# A nanobody against the helix and strand of IscA

The starting design was a 120-residue nanobody, modelled with its CDR2 loop lying along an exposed strand and a neighbouring helix of its target, the Fe-S cluster assembly iron-binding protein IscA from Acidaminobacter.

Target sequence: MLRVETNPETLVEIAKVVEAQEGPKNVRIFVAGYACSGPSLGLALDDVKEADFSHKQGEINFVMDKELFENLGDIKVEFVGNGYLVQPVEQAEGGCGSCSGCGH

Starting nanobody: QVQLQESGGGLVQPGGSLRLSCAASGSISGDFSVGWYRQAPGKQREQVATIKRGGLLYYADSVKGRFTISRDNAKNTVYLQMNSLKPEDTAVYYCNAELRRGSRKISDSWGQGTQVTVSS

Numbering runs sequentially along each chain, with no antibody scheme applied. All structures and binding effects here are computed estimates that only experiments could confirm.

The nanobody's L57 made backbone hydrogen bonds with the target's L43 and L45, while L56 nestled between that strand and the helix. Its K52 and R53 faced the helix, G54 formed a backbone hydrogen bond with the target's Y84, and framework residue K64 made a salt bridge with the target's D46. Each mutant was built on, and compared with, the best design so far, called the incumbent.

## The CDR2 turn and the helix

With G54L, the binder was predicted to hold the target less firmly. The backbone bond from glycine to the target's Y84 gave way to a model with no reliable placement. Glycine can adopt backbone angles that other residues resist, and this turn may depend on that freedom.

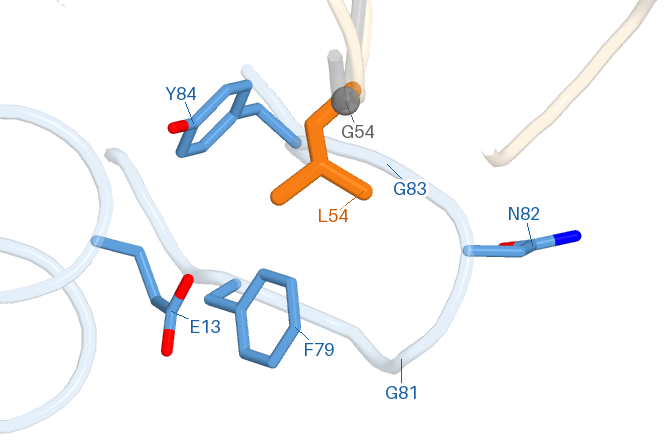
G54L near the target's E13, F79 and Y84, with the old side chain in gray, the new one in orange and target residues in blue. Here and below, any dashes link polar atoms that lie close in one sampled model; the text counts only contacts that most of the models share.

The G54R change also seemed to hurt predicted binding. Arginine might have paired with the target's nearby E13, but again no dependable pose emerged. A charged side chain apparently suited the turn no better than a greasy one.

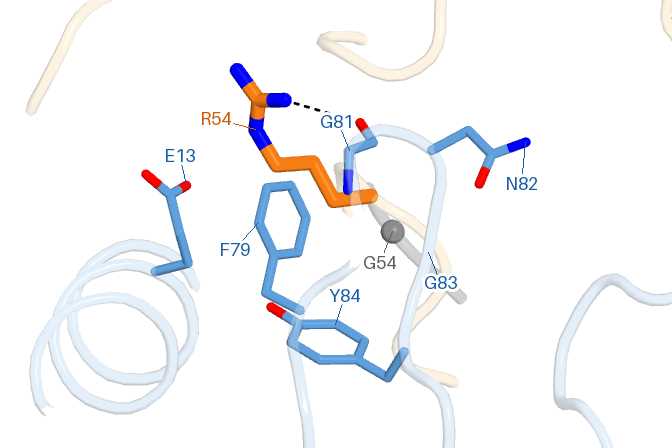
G54R near the target's E13, F79 and Y84.

It would seem that K52V left predicted affinity lower. Lysine had lain against the target's V17 and Q21 and hydrogen-bonded to Q21. The valine complex was too uncertain to interpret, though such a short side chain may lack the necessary reach.

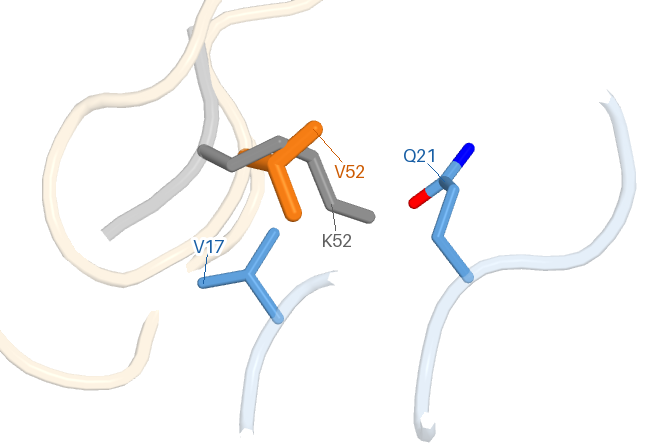
K52V beside the target's V17 and Q21.

## The strand edge and CDR3

With L57F and S103Y together, the binder was predicted to grip more firmly, and this mutant became the incumbent. F57 kept leucine's backbone bonds and its packing against the target's F30 and A44. In CDR3, where serine had made no consistent contact, Y103 rested on the target's K16 and E19. Meanwhile, the binder's Y58 left the target's Q21, and its K64 came near the like-charged K49. The new helix contact was a plausible source of the gain, but this pair alone could not separate the replacements.

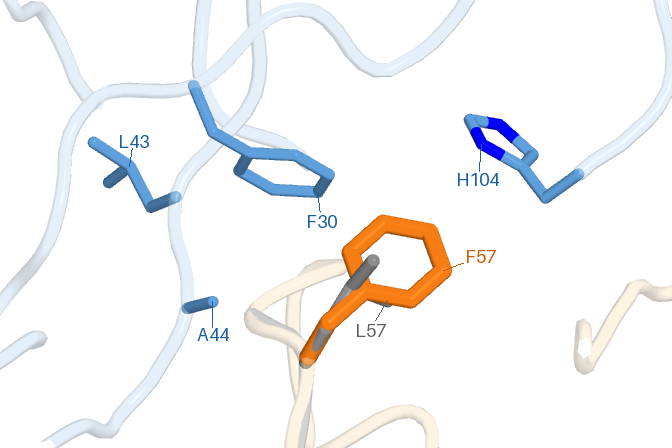
L57F beside the target's F30, L43 and A44.

## Glycines facing the target's N82 to Y84

The G54N change appeared to weaken modelled binding. Asparagine hydrogen-bonded to the target's E13 and leaned on F79 and Y84, and the binder's Y59 picked up the target's F30. The backbone bond to Y84 was missing, however, and the added contacts may not have repaid a disturbed turn.

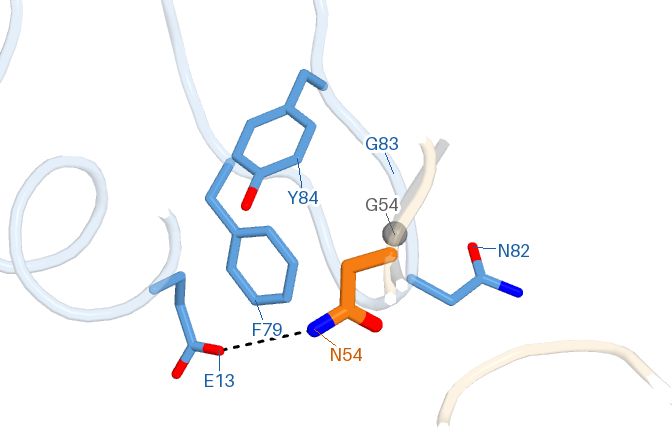
G54N among the target's E13, F79 and Y84.

G30S, it would seem, left predicted affinity about where it was, and was not kept. This CDR1 glycine had only grazed the target's N82, and serine settled against it. The closer contact was perhaps too peripheral to matter.

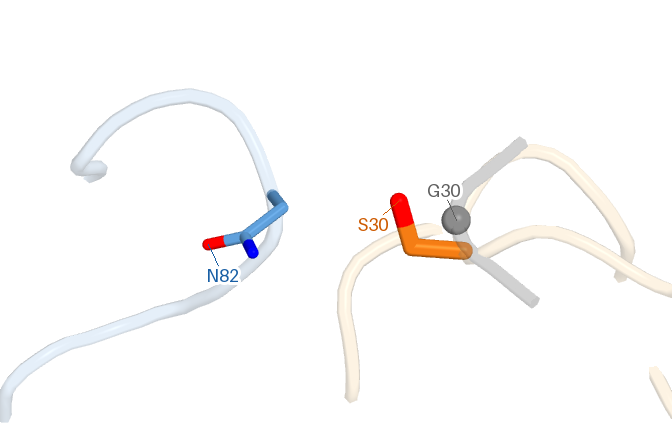
G30S beside the target's N82.

With G55A, the binder was expected to hold on less tightly. Glycine had brushed the target's L43 and Y84, and alanine added only faint contact with N82 and G83. These contacts did not explain the loss.

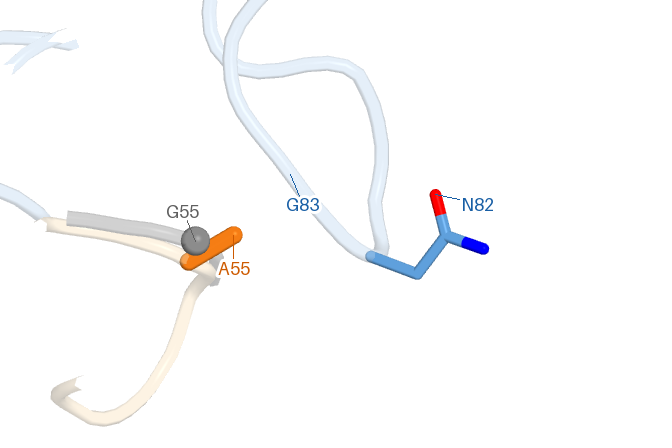
G55A near the target's N82 and G83.

## Along the target's helix

Combining K52Q and Y58M seemed to hurt predicted binding badly. In the incumbent, K52 touched the target's V17 and L45 and hydrogen-bonded to Q21, whereas glutamine kept only V17. Y58 had rested on the target's P24, and methionine shifted to Q21 and L45. Either replacement, or both, could have been responsible.

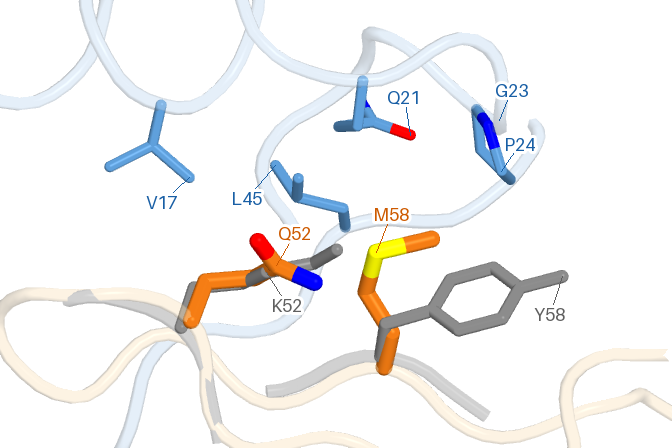
K52Q and Y58M near the target's V17, Q21, P24 and L45.

It would seem that Y58I with R100F left computed affinity far lower. Y58 had covered the target's P24 and R100 its A20, but the mutant could not be placed with confidence. The blame could not be divided, although this was another heavy loss in which Y58 had been replaced.

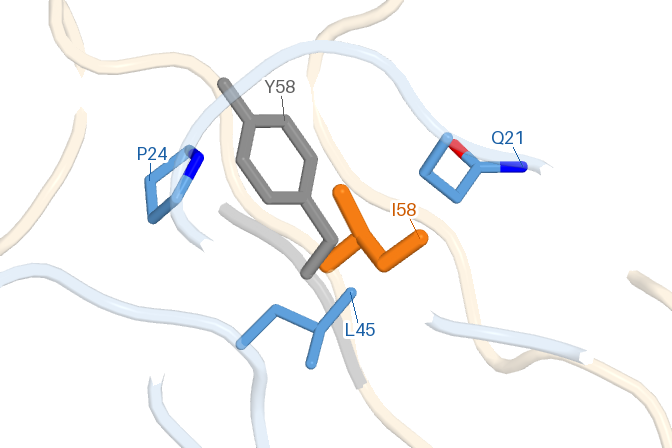
Y58I near the target's Q21, P24 and L45.

With R53M, the binder held the target less firmly in the prediction. Arginine had formed a salt bridge with the target's E13 while sitting close to the positive K16. Methionine removed both interactions and merely skimmed V17, which suggests that the salt bridge was worth more than the repulsion cost.

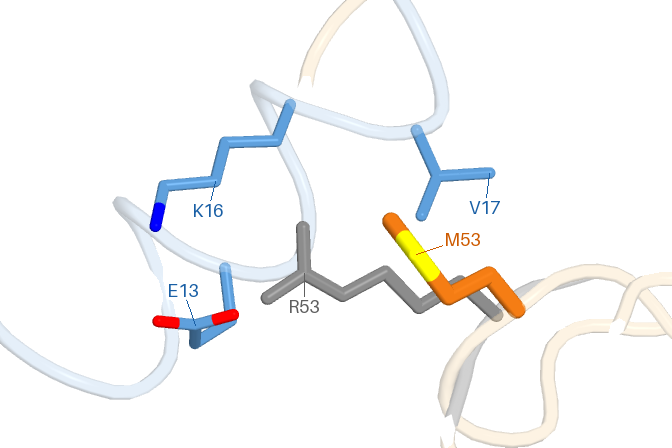
R53M beside the target's E13, K16 and V17.

The Y103G change seemed to harm predicted binding. The ring's packing on the target's K16 and E19 vanished, and glycine found no lasting contact. The binder's K64 also moved away from the target's K49, without rescuing the result. Since F57 was still present, this mutant supported a contribution from Y103 itself.

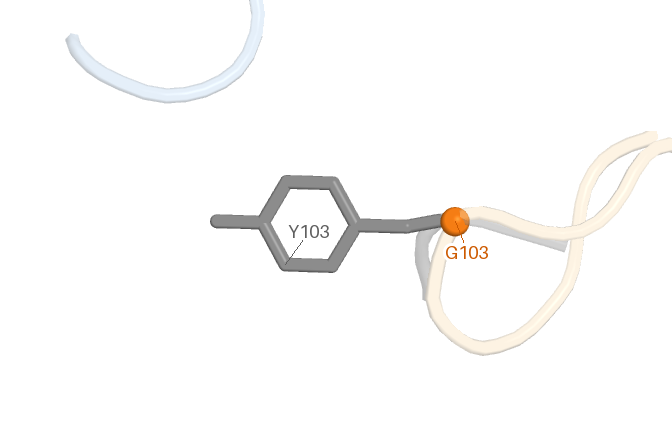
Y103G, with the old binder laid onto the new pose and no target residue close enough to draw.

## Where the strand meets the helix

G55N with F57L appeared to leave predicted affinity much as it was, so the incumbent stayed. N55 only brushed the target's L43. Leucine preserved phenylalanine's backbone bonds and its contacts with the target's F30 and A44, and the binder's Y58 regained Q21. Position 57 may accept either hydrophobic residue, though the two replacements could have offset each other.

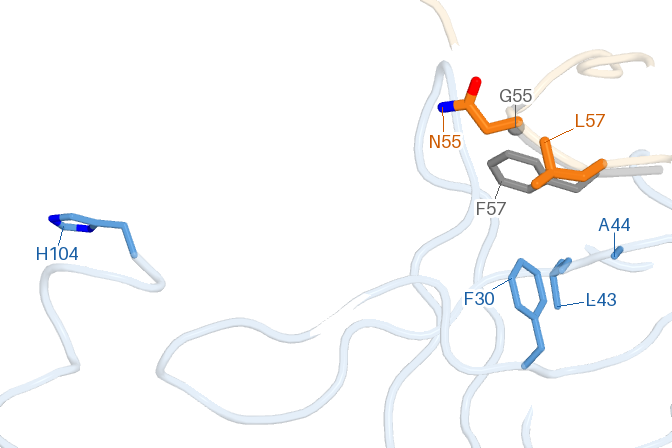
F57L and G55N, with the target's F30, L43 and A44.

With K52I, the binder was predicted to hold the target less firmly. Isoleucine packed against the target's V17, Q21 and L45 but gave up lysine's hydrogen bond to Q21. Like valine, it branches right beside the backbone, a shape that may fit poorly here.

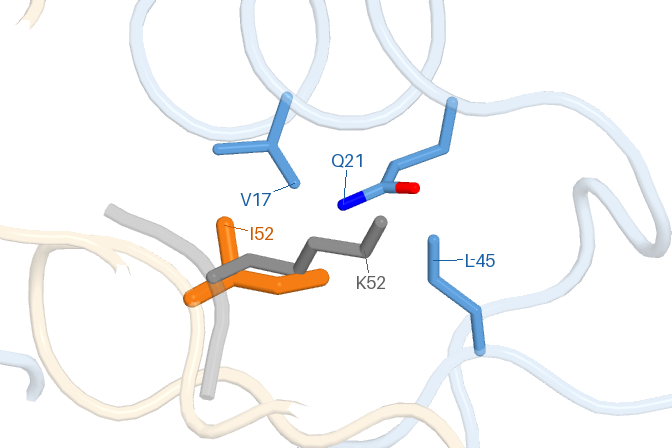
K52I beside the target's V17, Q21 and L45.

The K52Y change seemed to help predicted binding, and it was carried forward. Tyrosine touched the same target residues as isoleucine, V17, Q21 and L45, and likewise lacked the hydrogen bond. That bond was therefore dispensable in the model, and a long, flat side chain probably covered this patch better than a short, branched one.

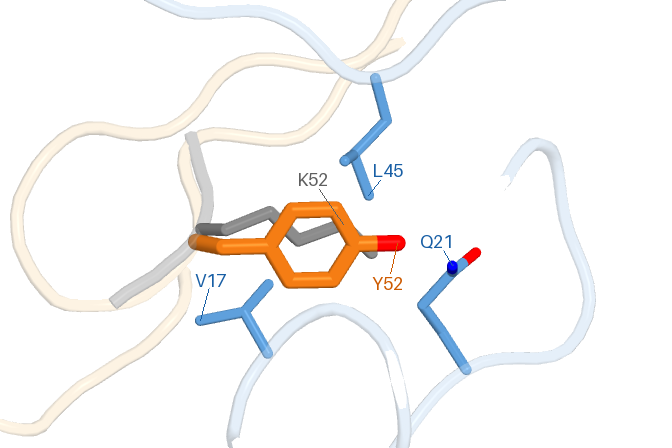
K52Y beside the target's V17, Q21 and L45.

It would seem that L56I left predicted affinity higher, and it too joined the incumbent. Both isomers sat in the hydrophobic pocket formed by the target's I14, V17, L43, A44, L45 and Y84, so the contacts alone offered no explanation. Isoleucine may have fitted more snugly, or its preference for extended backbones may have steadied the strand pairing next door.

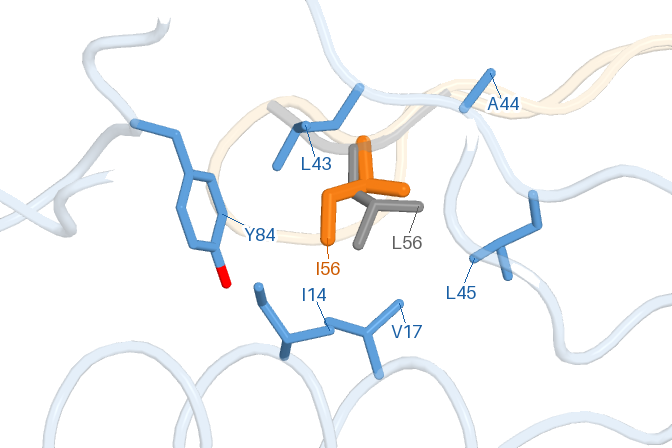
L56I among the target's I14, V17, L43, A44, L45 and Y84.

With F57D, the modelled hold on the target loosened. Aspartate retained the backbone bonds to the target's L43 and L45 and still touched A44, but lost F30. Leucine and phenylalanine had both reached that ring, suggesting that this spot favors hydrophobic cover over a small, charged group.

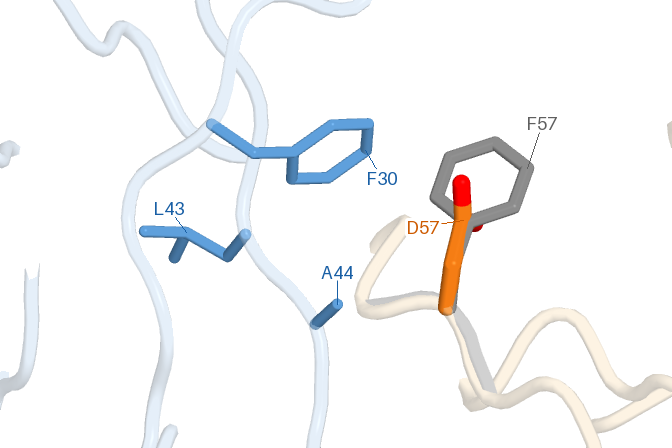
F57D beside the target's F30, L43 and A44.

## CDR3 on the helix

The R100P change seemed to reduce predicted binding. Arginine had packed against the target's A20, which proline scarcely reached, and the binder's Y103 lost a hydrogen bond it had by then formed with the target's E19. Proline's rigid backbone may have shifted the loop, spreading the cost beyond its own position.

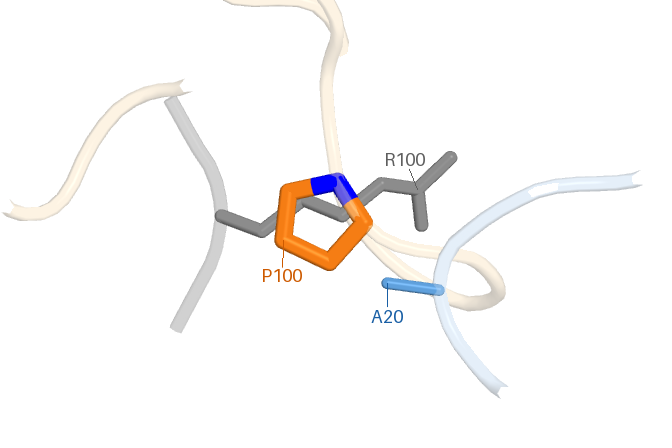
R100P near the target's A20, with the old binder laid onto the new pose.

Y103W, it would seem, left computed affinity roughly unchanged, and tyrosine was retained. Tryptophan kept the packing on the target's K16 and E19 and added A15, but dropped the hydrogen bond to E19. Either ring could apparently lie across the hydrocarbon stems of those charged side chains.

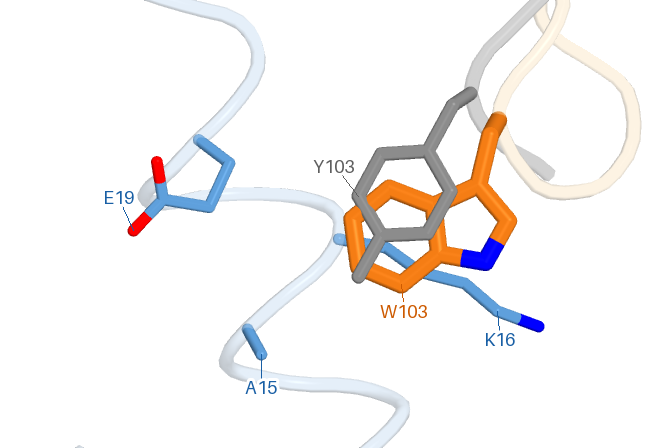
Y103W beside the target's A15, K16 and E19.

## The flanks of CDR2

With G54A and Y58T, the binder was predicted to hold the target far less firmly. In this incumbent, G54 only grazed the target's N82, G83 and Y84, and alanine pressed against F79 and Y84. Threonine traded tyrosine's contact with the target's P24 for a hydrogen bond to the L45 backbone. Both positions had featured in earlier losses, and neither could be singled out here.

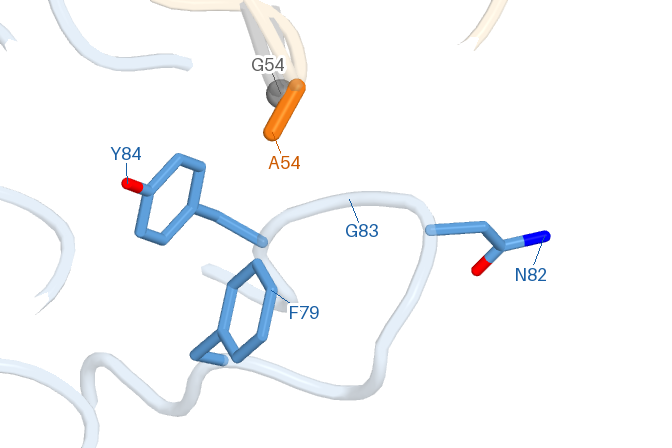
G54A near the target's F79, N82, G83 and Y84.

## What the target wants

The best design carried K52Y, L56I, L57F and S103Y. It had a confidently modelled interface and was predicted to bind far better than the starting nanobody.

Final nanobody: QVQLQESGGGLVQPGGSLRLSCAASGSISGDFSVGWYRQAPGKQREQVATIYRGGIFYYADSVKGRFTISRDNAKNTVYLQMNSLKPEDTAVYYCNAELRRGYRKISDSWGQGTQVTVSS

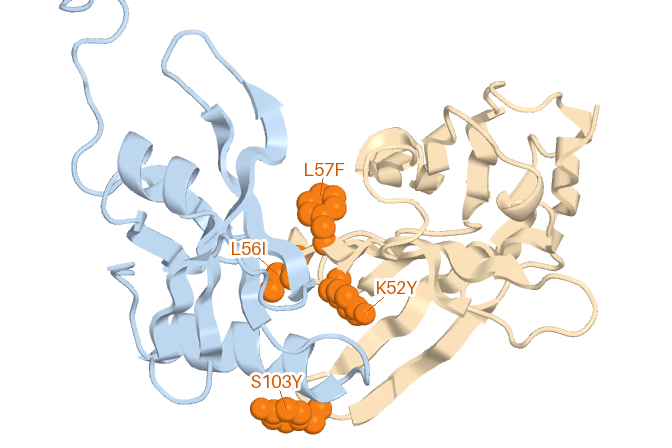
The final complex, with the target in pale blue, the binder in pale orange and side chains that differ from the start as orange spheres.

The predictions favor a hydrophobic CDR2 core paired with the target's strand. That means isoleucine at binder position 56 for the pocket between strand and helix, and phenylalanine, or possibly leucine, at 57 to cover the target's F30 while its backbone bonds to L43 and L45. Tyrosine at 52 suits the patch formed by the target's V17, Q21 and L45.

Along the helix, the models favor arginine at binder position 53 for the target's E13, and tyrosine or tryptophan at 103 over K16 and E19. The binder's R100 on A20 looks worth keeping, as does Y58 on P24, although Y58 was only ever replaced alongside another residue.

The predictions argue against valine or isoleucine at 52, alanine at 55, aspartate at 57, proline at 100 and glycine at 103. At position 54 they favor leaving glycine alone, since every mutant with a side chain there was predicted to bind less well, even when it gained contacts.